Nanobody design against a PepSY domain-containing protein

The target, a PepSY domain-containing protein: MSAPDLTPDARRPTKPNTPPSTPAEDLGTVTQGRLQDLIRKQVVRSLGSPADLLAIHVRPLWDDRYRVNVVVGKEYTSSKIIQSYFLAADSDGNIIRSSPEVTRLY

The starting nanobody, numbered sequentially like the target: QVQLAESGGGLVQPGGSLRLSCSASGGIDSLDVMGWYRQAPGKQRELVASINVLVASITNYADSVKGRFTISRDNVEKRVYLEMNNLKPEDTAVYYCNALLYFRDYWGQGTQVTVSS

Predicted complex (target, then binder):
Amino acid sequence: MSAPDLTPDARRPTKPNTPPSTPAEDLGTVTQGRLQDLIRKQVVRSLGSPADLLAIHVRPLWDDRYRVNVVVGKEYTSSKIIQSYFLAADSDGNIIRSSPEVTRLY
Amino acid sequence: QVQLAESGGGLVQPGGSLRLSCSASGGIDSLDVMGWYRQAPGKQRELVASINVLVASITNYADSVKGRFTISRDNVEKRVYLEMNNLKPEDTAVYYCNALLYFRDYWGQGTQVTVSS
Repeated sequence: MSAPDLTPDARRPTKPNTPPSTPAEDLGTVTQGRLQDLIRKQVVRSLGSPADLLAIHVRPLWDDRYRVNVVVGKEYTSSKIIQSYFLAADSDGNIIRSSPEVTRLY
Repeated sequence: QVQLAESGGGLVQPGGSLRLSCSASGGIDSLDVMGWYRQAPGKQRELVASINVLVASITNYADSVKGRFTISRDNVEKRVYLEMNNLKPEDTAVYYCNALLYFRDYWGQGTQVTVSS
């Protein structure tokens, strides 16, 4: 069902999206979504924004630790990760430590 | 799960203007990209415009709408808008709001835009 048919509209096929997504859990997702949004904002504030930025994906690992990927490209089917960080952040999204260090590159 | 709500479609004369609006359940701030696609009868769905939610200056437009359409996000109302100016009959289509989050697409129900005398 989300059998993506890669056509000239390269991000998604023309078919309606019947998949459910895999269910995102409601309350937990909302809470983590807010913190993840704070973290990605802090990352782009520190790093700058590549001109072809597509997304900054924050993946919770354990406790206050995250994998953060900077994704660039005009569409996800041809996107790439240009930076990847292992970082610790507090509950306000402030970066406590990161490996590698988040420095301004853009 | 993201649910999108569109508004602003309708019937307008050539040369006229419309503004489409889209909001998302839970707000737009955590999404990756939002945008608009359109599909006319007998044609494939095409990207009209997109905006990076985190960095609103990163936008993309179909060549056929550049200079006439503007996509933007509203920091106060937490919505994405498509301002459509100088509308032409070939802009007639169903317009769908789209959002991307973690490689997943979410779609609105679509709103009809008809440009006719």

All structures and outcomes here are computed predictions, not laboratory measurements.

1. The first round combined D29R, S30I and S50N in the binder. In CDR1, Asp29 hydrogen-bonded through its backbone to target Arg40 and Ser30 grazed Gly33, Asp37 and Arg40, while Ser50 in CDR2 had no lasting contact. Predicted binding was much weaker, and no reliable pose emerged. A new arginine near Arg40 might have been repelled, but the three effects could not be separated.

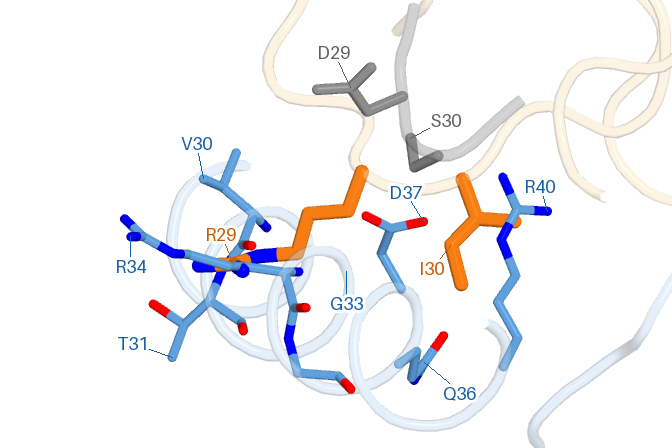
D29R and S30I overlaid on the baseline pose near target Asp37 and Arg40, with old side chains gray, new ones orange and target residues blue. The close-ups each come from a single predicted structure, whose polar contacts are dashed; a bond that most other predictions lack is treated as absent in the text.

2. A56S added a hydroxyl to a CDR2 residue that made no regular contact with the target. Predicted binding was essentially unchanged. Serine found no partner either, which probably explained the indifference, and the starting design remained the baseline.

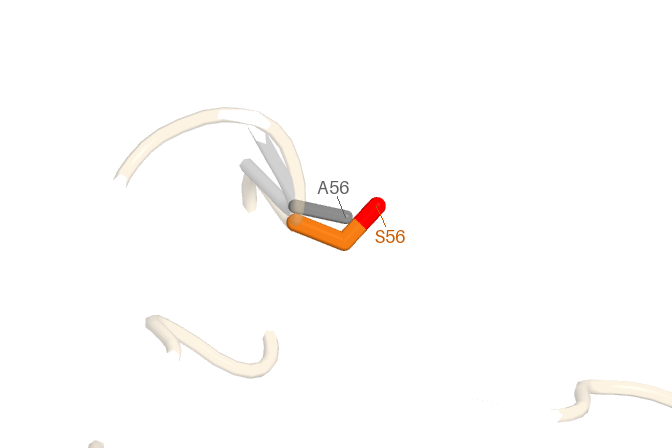
A56S, with no target residue near enough to draw.

3. D32T, L54W and R104Q changed all three loops. Binder Asp32 formed a salt bridge with target Arg40, lay against Ala55 and hydrogen-bonded to His57 and Tyr76. Binder Leu54 nestled among target Arg40, Lys41, Val44 and Ile56, while Arg104 only brushed Thr22. The calculation strongly disfavored the variant and could not place it with confidence. Lost polar contacts or crowding by tryptophan were both plausible causes.

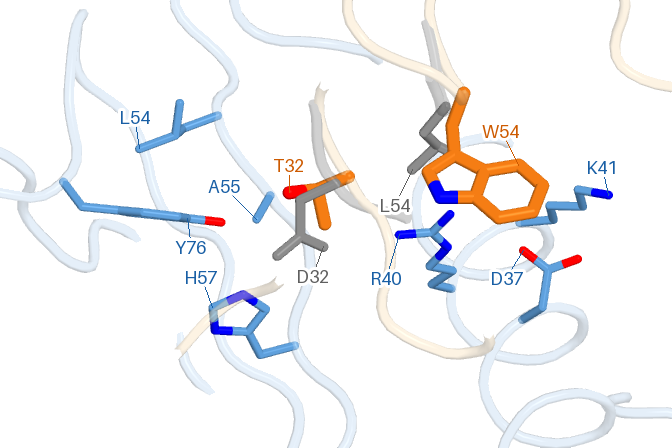
D32T and L54W overlaid on the baseline pose beside target Arg40, Lys41, His57 and Tyr76.

4. D32E and L54V revisited two of those sites, together with V55M, whose valine rested on target Ser49. The variant was predicted to bind far more weakly. In a shifted pose, Glu32 kept the salt bridge and Met55 reached Val44, but Val54 touched only Asp37 and Lys41. The binder gained a hydrogen bond from Tyr37 to target Glu75, but lost its backbone bonds to Arg40 and the bond from Asn52 to Leu53. Valine may have been too short to fill the leucine's site.

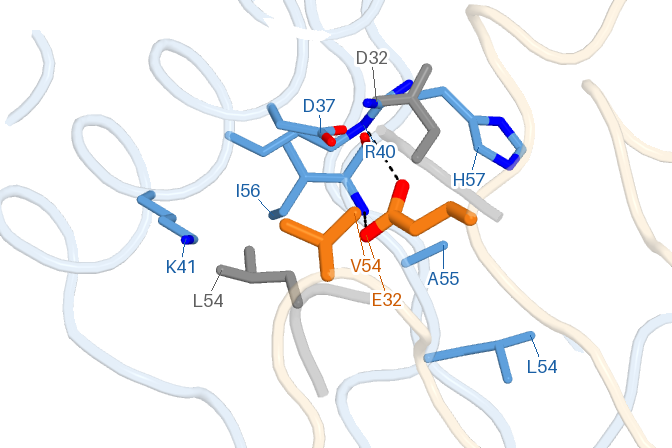
D32E and L54V among target Asp37, Arg40, Lys41 and Ile56.

5. S50W enlarged the unengaged serine, while L100A and F103L shrank two CDR3 residues that lay against target Tyr76; Phe103 also touched His57. Predicted binding was reduced. The pose moved, and Trp50 met target Leu54 and Lys74, hydrogen-bonding to the lysine's backbone. Ala100 still touched Tyr76, but Leu103 disengaged and binder Leu31 lost its backbone bond to Arg40. The new contacts apparently did not make up for the losses.

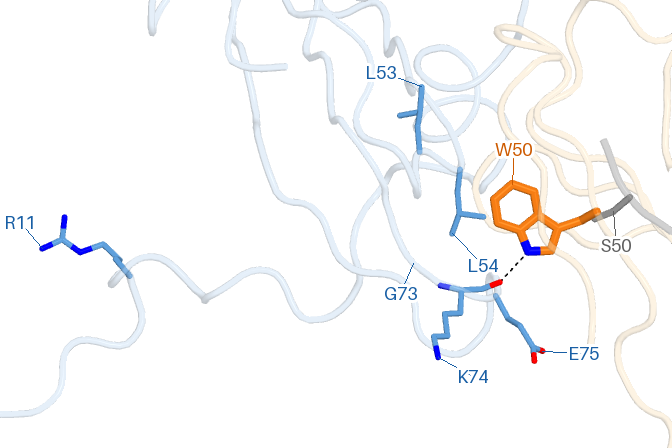
S50W near target Leu54, Lys74 and Glu75.

6. S30Y, V33T and L54F came next. Ser30 and Val33 were marginal, the latter just brushing target Leu54, whereas the binder's own Leu54 occupied the site by Val44 and Ile56. Together they were predicted to destabilize the complex severely, leaving no dependable pose. An aromatic ring may have fitted that site poorly, although the CDR1 substitutions could also have been responsible.

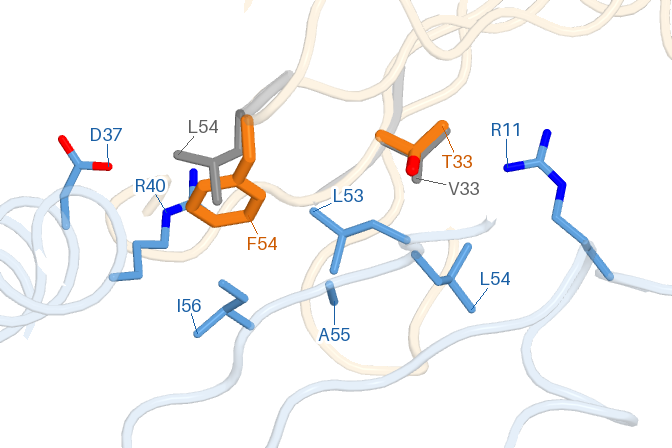
L54F and V33T overlaid on the baseline pose near target Arg40, Leu54 and Ile56.

7. F103L was tested alone, replacing the ring that contacted target His57 and Tyr76. Predicted binding was weaker. Leucine kept Tyr76 but lost His57, and as the pose shifted, hydrogen bonds from binder Leu31 to Arg40 and from binder Tyr102 to the Val58 backbone disappeared. A flat aromatic face probably suited these target rings better than a branched chain.

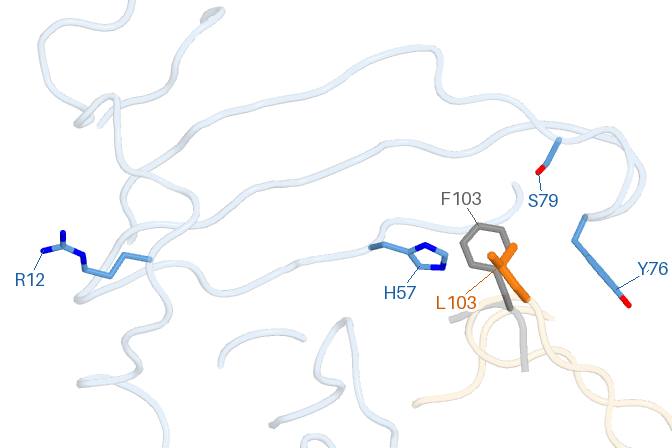
F103L beside target His57 and Tyr76.

8. D32Q removed the charge that paired with target Arg40, S50Y put a ring at a position without steady contacts, and V55H replaced the valine on target Ser49. Predicted binding was sharply reduced. With no trustworthy pose to inspect, the loss could not be traced to any one substitution.

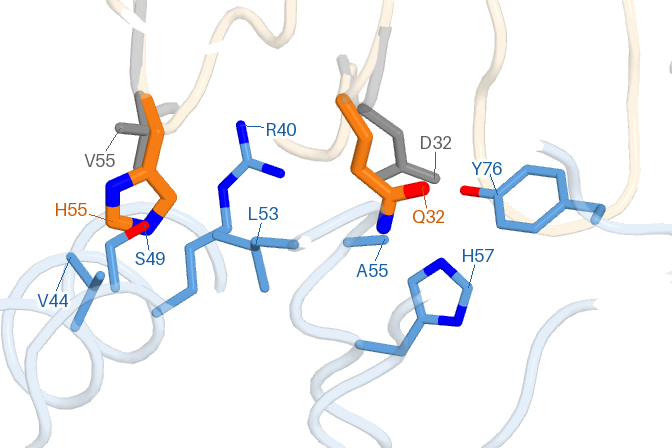
D32Q and V55H overlaid on the baseline pose near target Arg40, Ser49 and His57.

9. D29N, I58W and F103I altered the binder's contacts with target Arg40, Leu53 and the His57–Tyr76 pair, respectively. The variant was predicted to bind much more weakly and had no convincing pose. Losing the ring at 103 probably contributed, as in round 7, and tryptophan may have been too bulky beside Leu53.

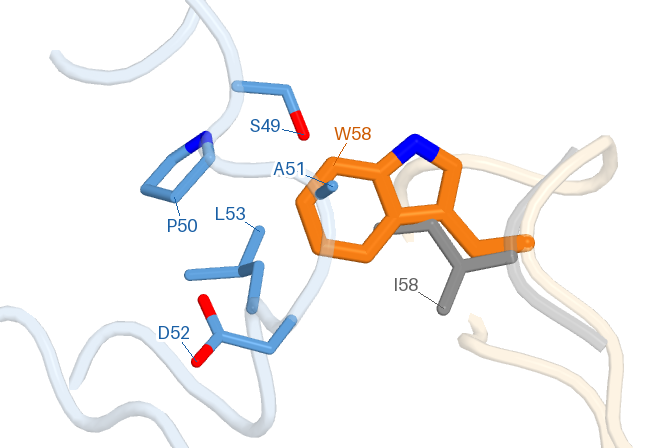
I58W overlaid on the baseline pose by target Ser49, Pro50 and Leu53.

10. L101K, R104E and D105H rearranged the charges of CDR3. Leu101 and Asp105 had no persistent target contacts, and Arg104 merely grazed Thr22. Predicted binding was improved, and this variant became the baseline. None of the new side chains engaged the target steadily. The pose shifted, and target Arg40 lost both its salt bridge with Asp32 and its bonds to the backbone of Asp29 and Leu31. The contacts did not explain the gain, and no single substitution could be credited.

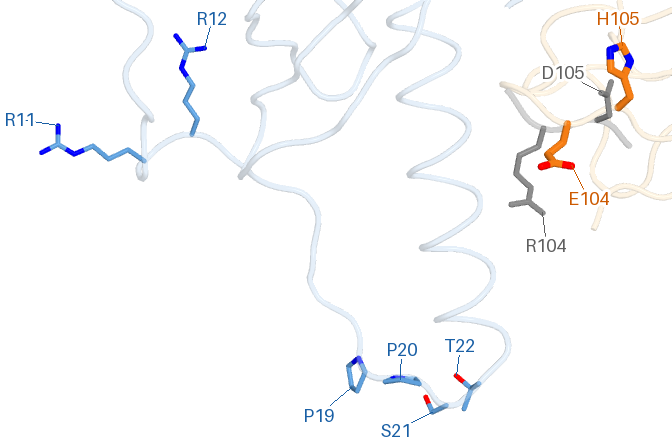
R104E and D105H near target Arg11, Arg12 and Thr22.

11. D32N, N52Y and Y102E were made on the new baseline. There, binder Asp32 touched target Ala55 and hydrogen-bonded to Tyr76, Asn52 bonded to the backbone of target Leu53 and Leu54, and Tyr102 lay against His57. The combination was heavily disfavored by the calculation, with no credible pose. Tyrosine probably could not reproduce the short amide's bonds, though the other substitutions also disturbed contacts.

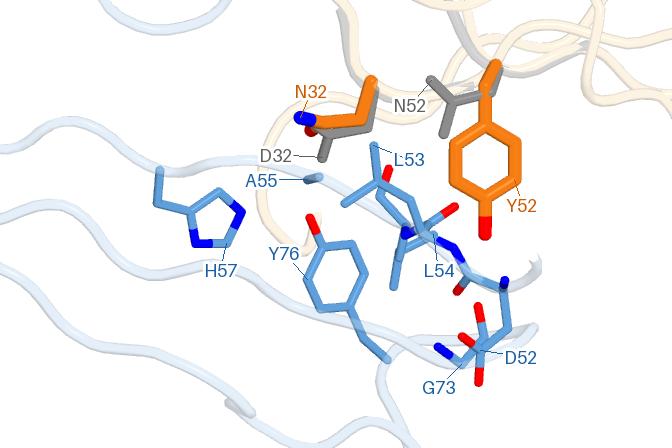
D32N and N52Y overlaid on the baseline pose near target Leu53, Leu54 and Tyr76.

12. V33W, I58F and L100E replaced aliphatic residues that respectively skimmed target Leu54, rested on Leu53 and touched Tyr76. Predicted binding fell steeply, and the pose was uncertain. Added bulk, or a carboxylate brought near target Glu75, could have been the cause.

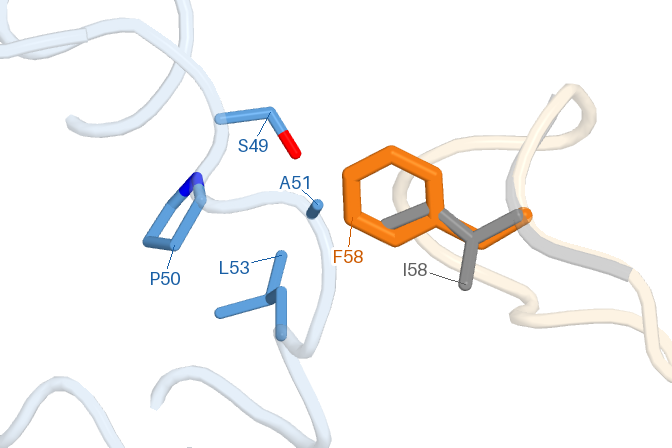
I58F overlaid on the baseline pose near target Pro50, Ala51 and Leu53.

13. I58M alone exchanged the branched side chain on target Leu53 for a longer, flexible one. The variant was predicted to bind more weakly. Methionine retained Leu53 and also reached Asp52, while binder Asp29 came against target Asp37. Extra contact was therefore no guarantee of a gain: isoleucine's compact shape may have fitted better, and the two aspartates may have repelled each other.

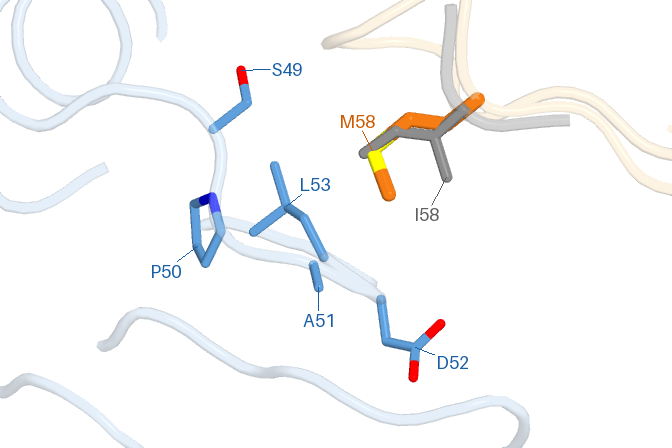
I58M beside target Asp52 and Leu53.

14. N52F removed only the CDR2 amide that hydrogen-bonded to the backbone of target Leu53 and Leu54. It was predicted to destabilize the complex greatly, and no reliable pose remained. Phenylalanine's side chain is larger and cannot make those bonds, so this position probably needed a small polar group, consistent with round 11.

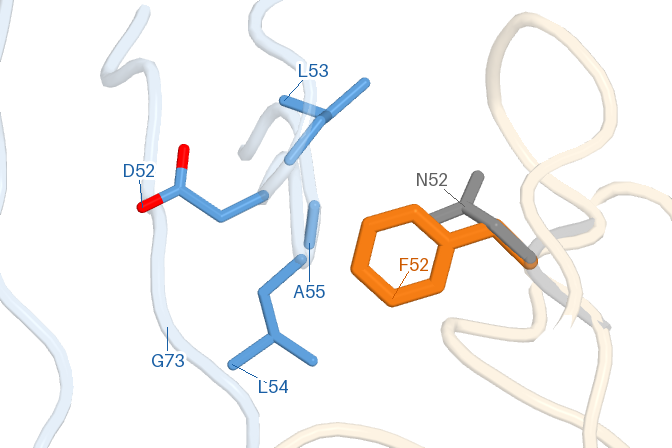
N52F overlaid on the baseline pose by target Leu53 and Leu54.

15. L100F placed an aromatic ring where the CDR3 leucine touched target Tyr76. Predicted binding was stronger, and the substitution joined the baseline. Phe100 lay against target Leu54 and Glu75. Binder Asp32 traded its hydrogen bond to Tyr76 for one to His57, Val33 met Glu75, and framework Leu47 picked up Tyr76 as Phe103 released it. The broader ring probably filled this space better, an advantage that the alanine and glutamate tried earlier lacked.

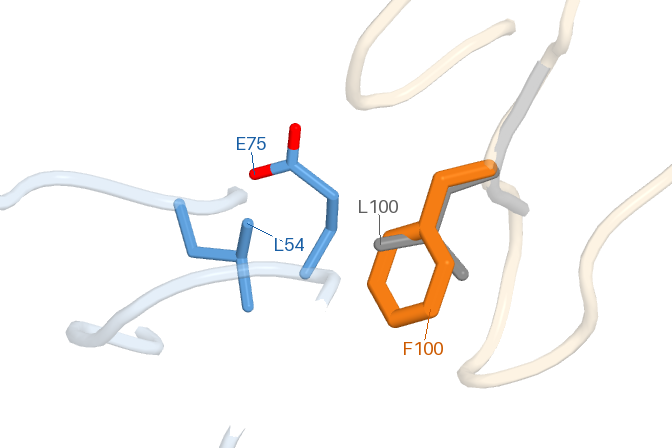
L100F near target Leu54 and Glu75, with the earlier binder overlaid on the variant's pose.

16. N52V, L54I and I58V all changed CDR2, at the amide bonded to the target backbone, the leucine by target Val44 and Ile56, and the isoleucine on Leu53. Predicted binding was far weaker, without a well-defined pose. Valine's inability to replace the Asn52 bonds was a likely factor, so the cost of the two conservative substitutions stayed unknown.

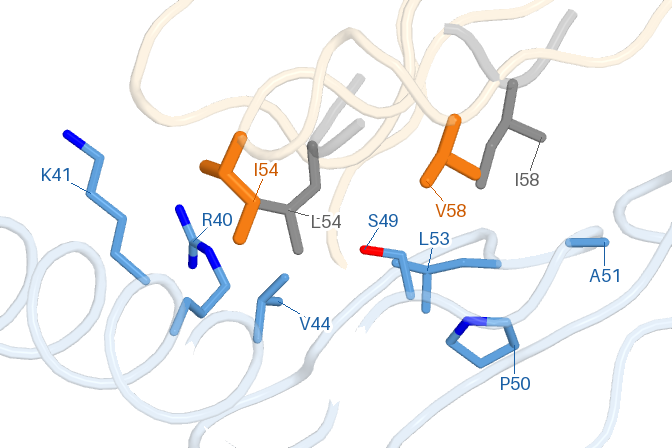
L54I and I58V near target Arg40, Val44 and Leu53.

17. L54D put a carboxylate in place of the binder leucine surrounded by target Arg40, Lys41, Val44 and Ile56. The calculation disfavored it by a wide margin and found no dependable pose. Despite the positive charges nearby, the site probably acted as a hydrophobic pocket, formed by Val44, Ile56 and the carbon stems of arginine and lysine.

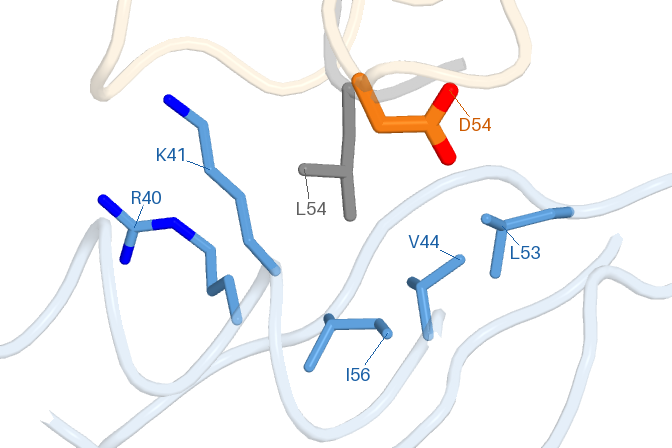
L54D overlaid on the baseline pose among target Arg40, Lys41, Val44 and Ile56.

The best design came from round 15 and carried L100F, L101K, R104E and D105H. Its modelled interface was confident, and its predicted binding was much stronger than that of the starting nanobody.

Its sequence: QVQLAESGGGLVQPGGSLRLSCSASGGIDSLDVMGWYRQAPGKQRELVASINVLVASITNYADSVKGRFTISRDNVEKRVYLEMNNLKPEDTAVYYCNAFKYFEHYWGQGTQVTVSS

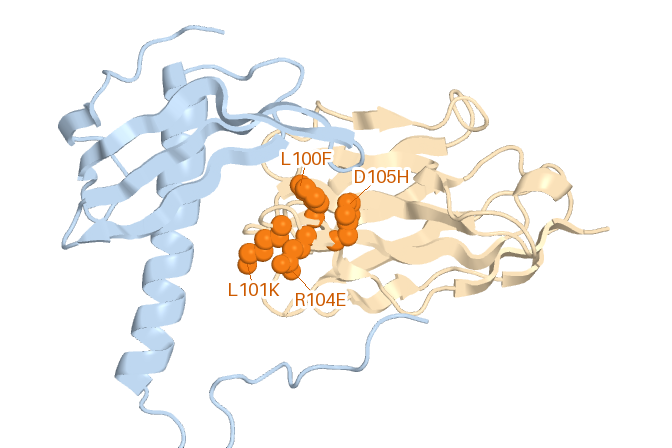
The final complex, with the target pale blue, the binder pale orange and side chains differing from the start as orange spheres.

Against this target, the predictions favored a CDR2 with Asn52 bonding to the backbone of target Leu53 and Leu54, leucine at binder position 54 in the pocket by Val44 and Ile56, and compact Ile58 on Leu53. In CDR3 they favored aromatic rings: Phe100 against target Leu54 and Glu75, and Phe103 against His57 and Val71. The binder's Tyr102 and Asp32 also engaged target His57, its Ser50 and His105 hydrogen-bonded to Glu75, and its Asn60 to Lys74, though none of these was tested alone. The salt bridge to Arg40 appeared dispensable.

The clearest changes to avoid, each disfavored on its own, were a bulky nonpolar ring at binder position 52, a negative charge at 54, methionine at 58 and leucine at 103. Every other replacement at 54, and every one at 32, also fared poorly in the calculation, but always alongside other substitutions.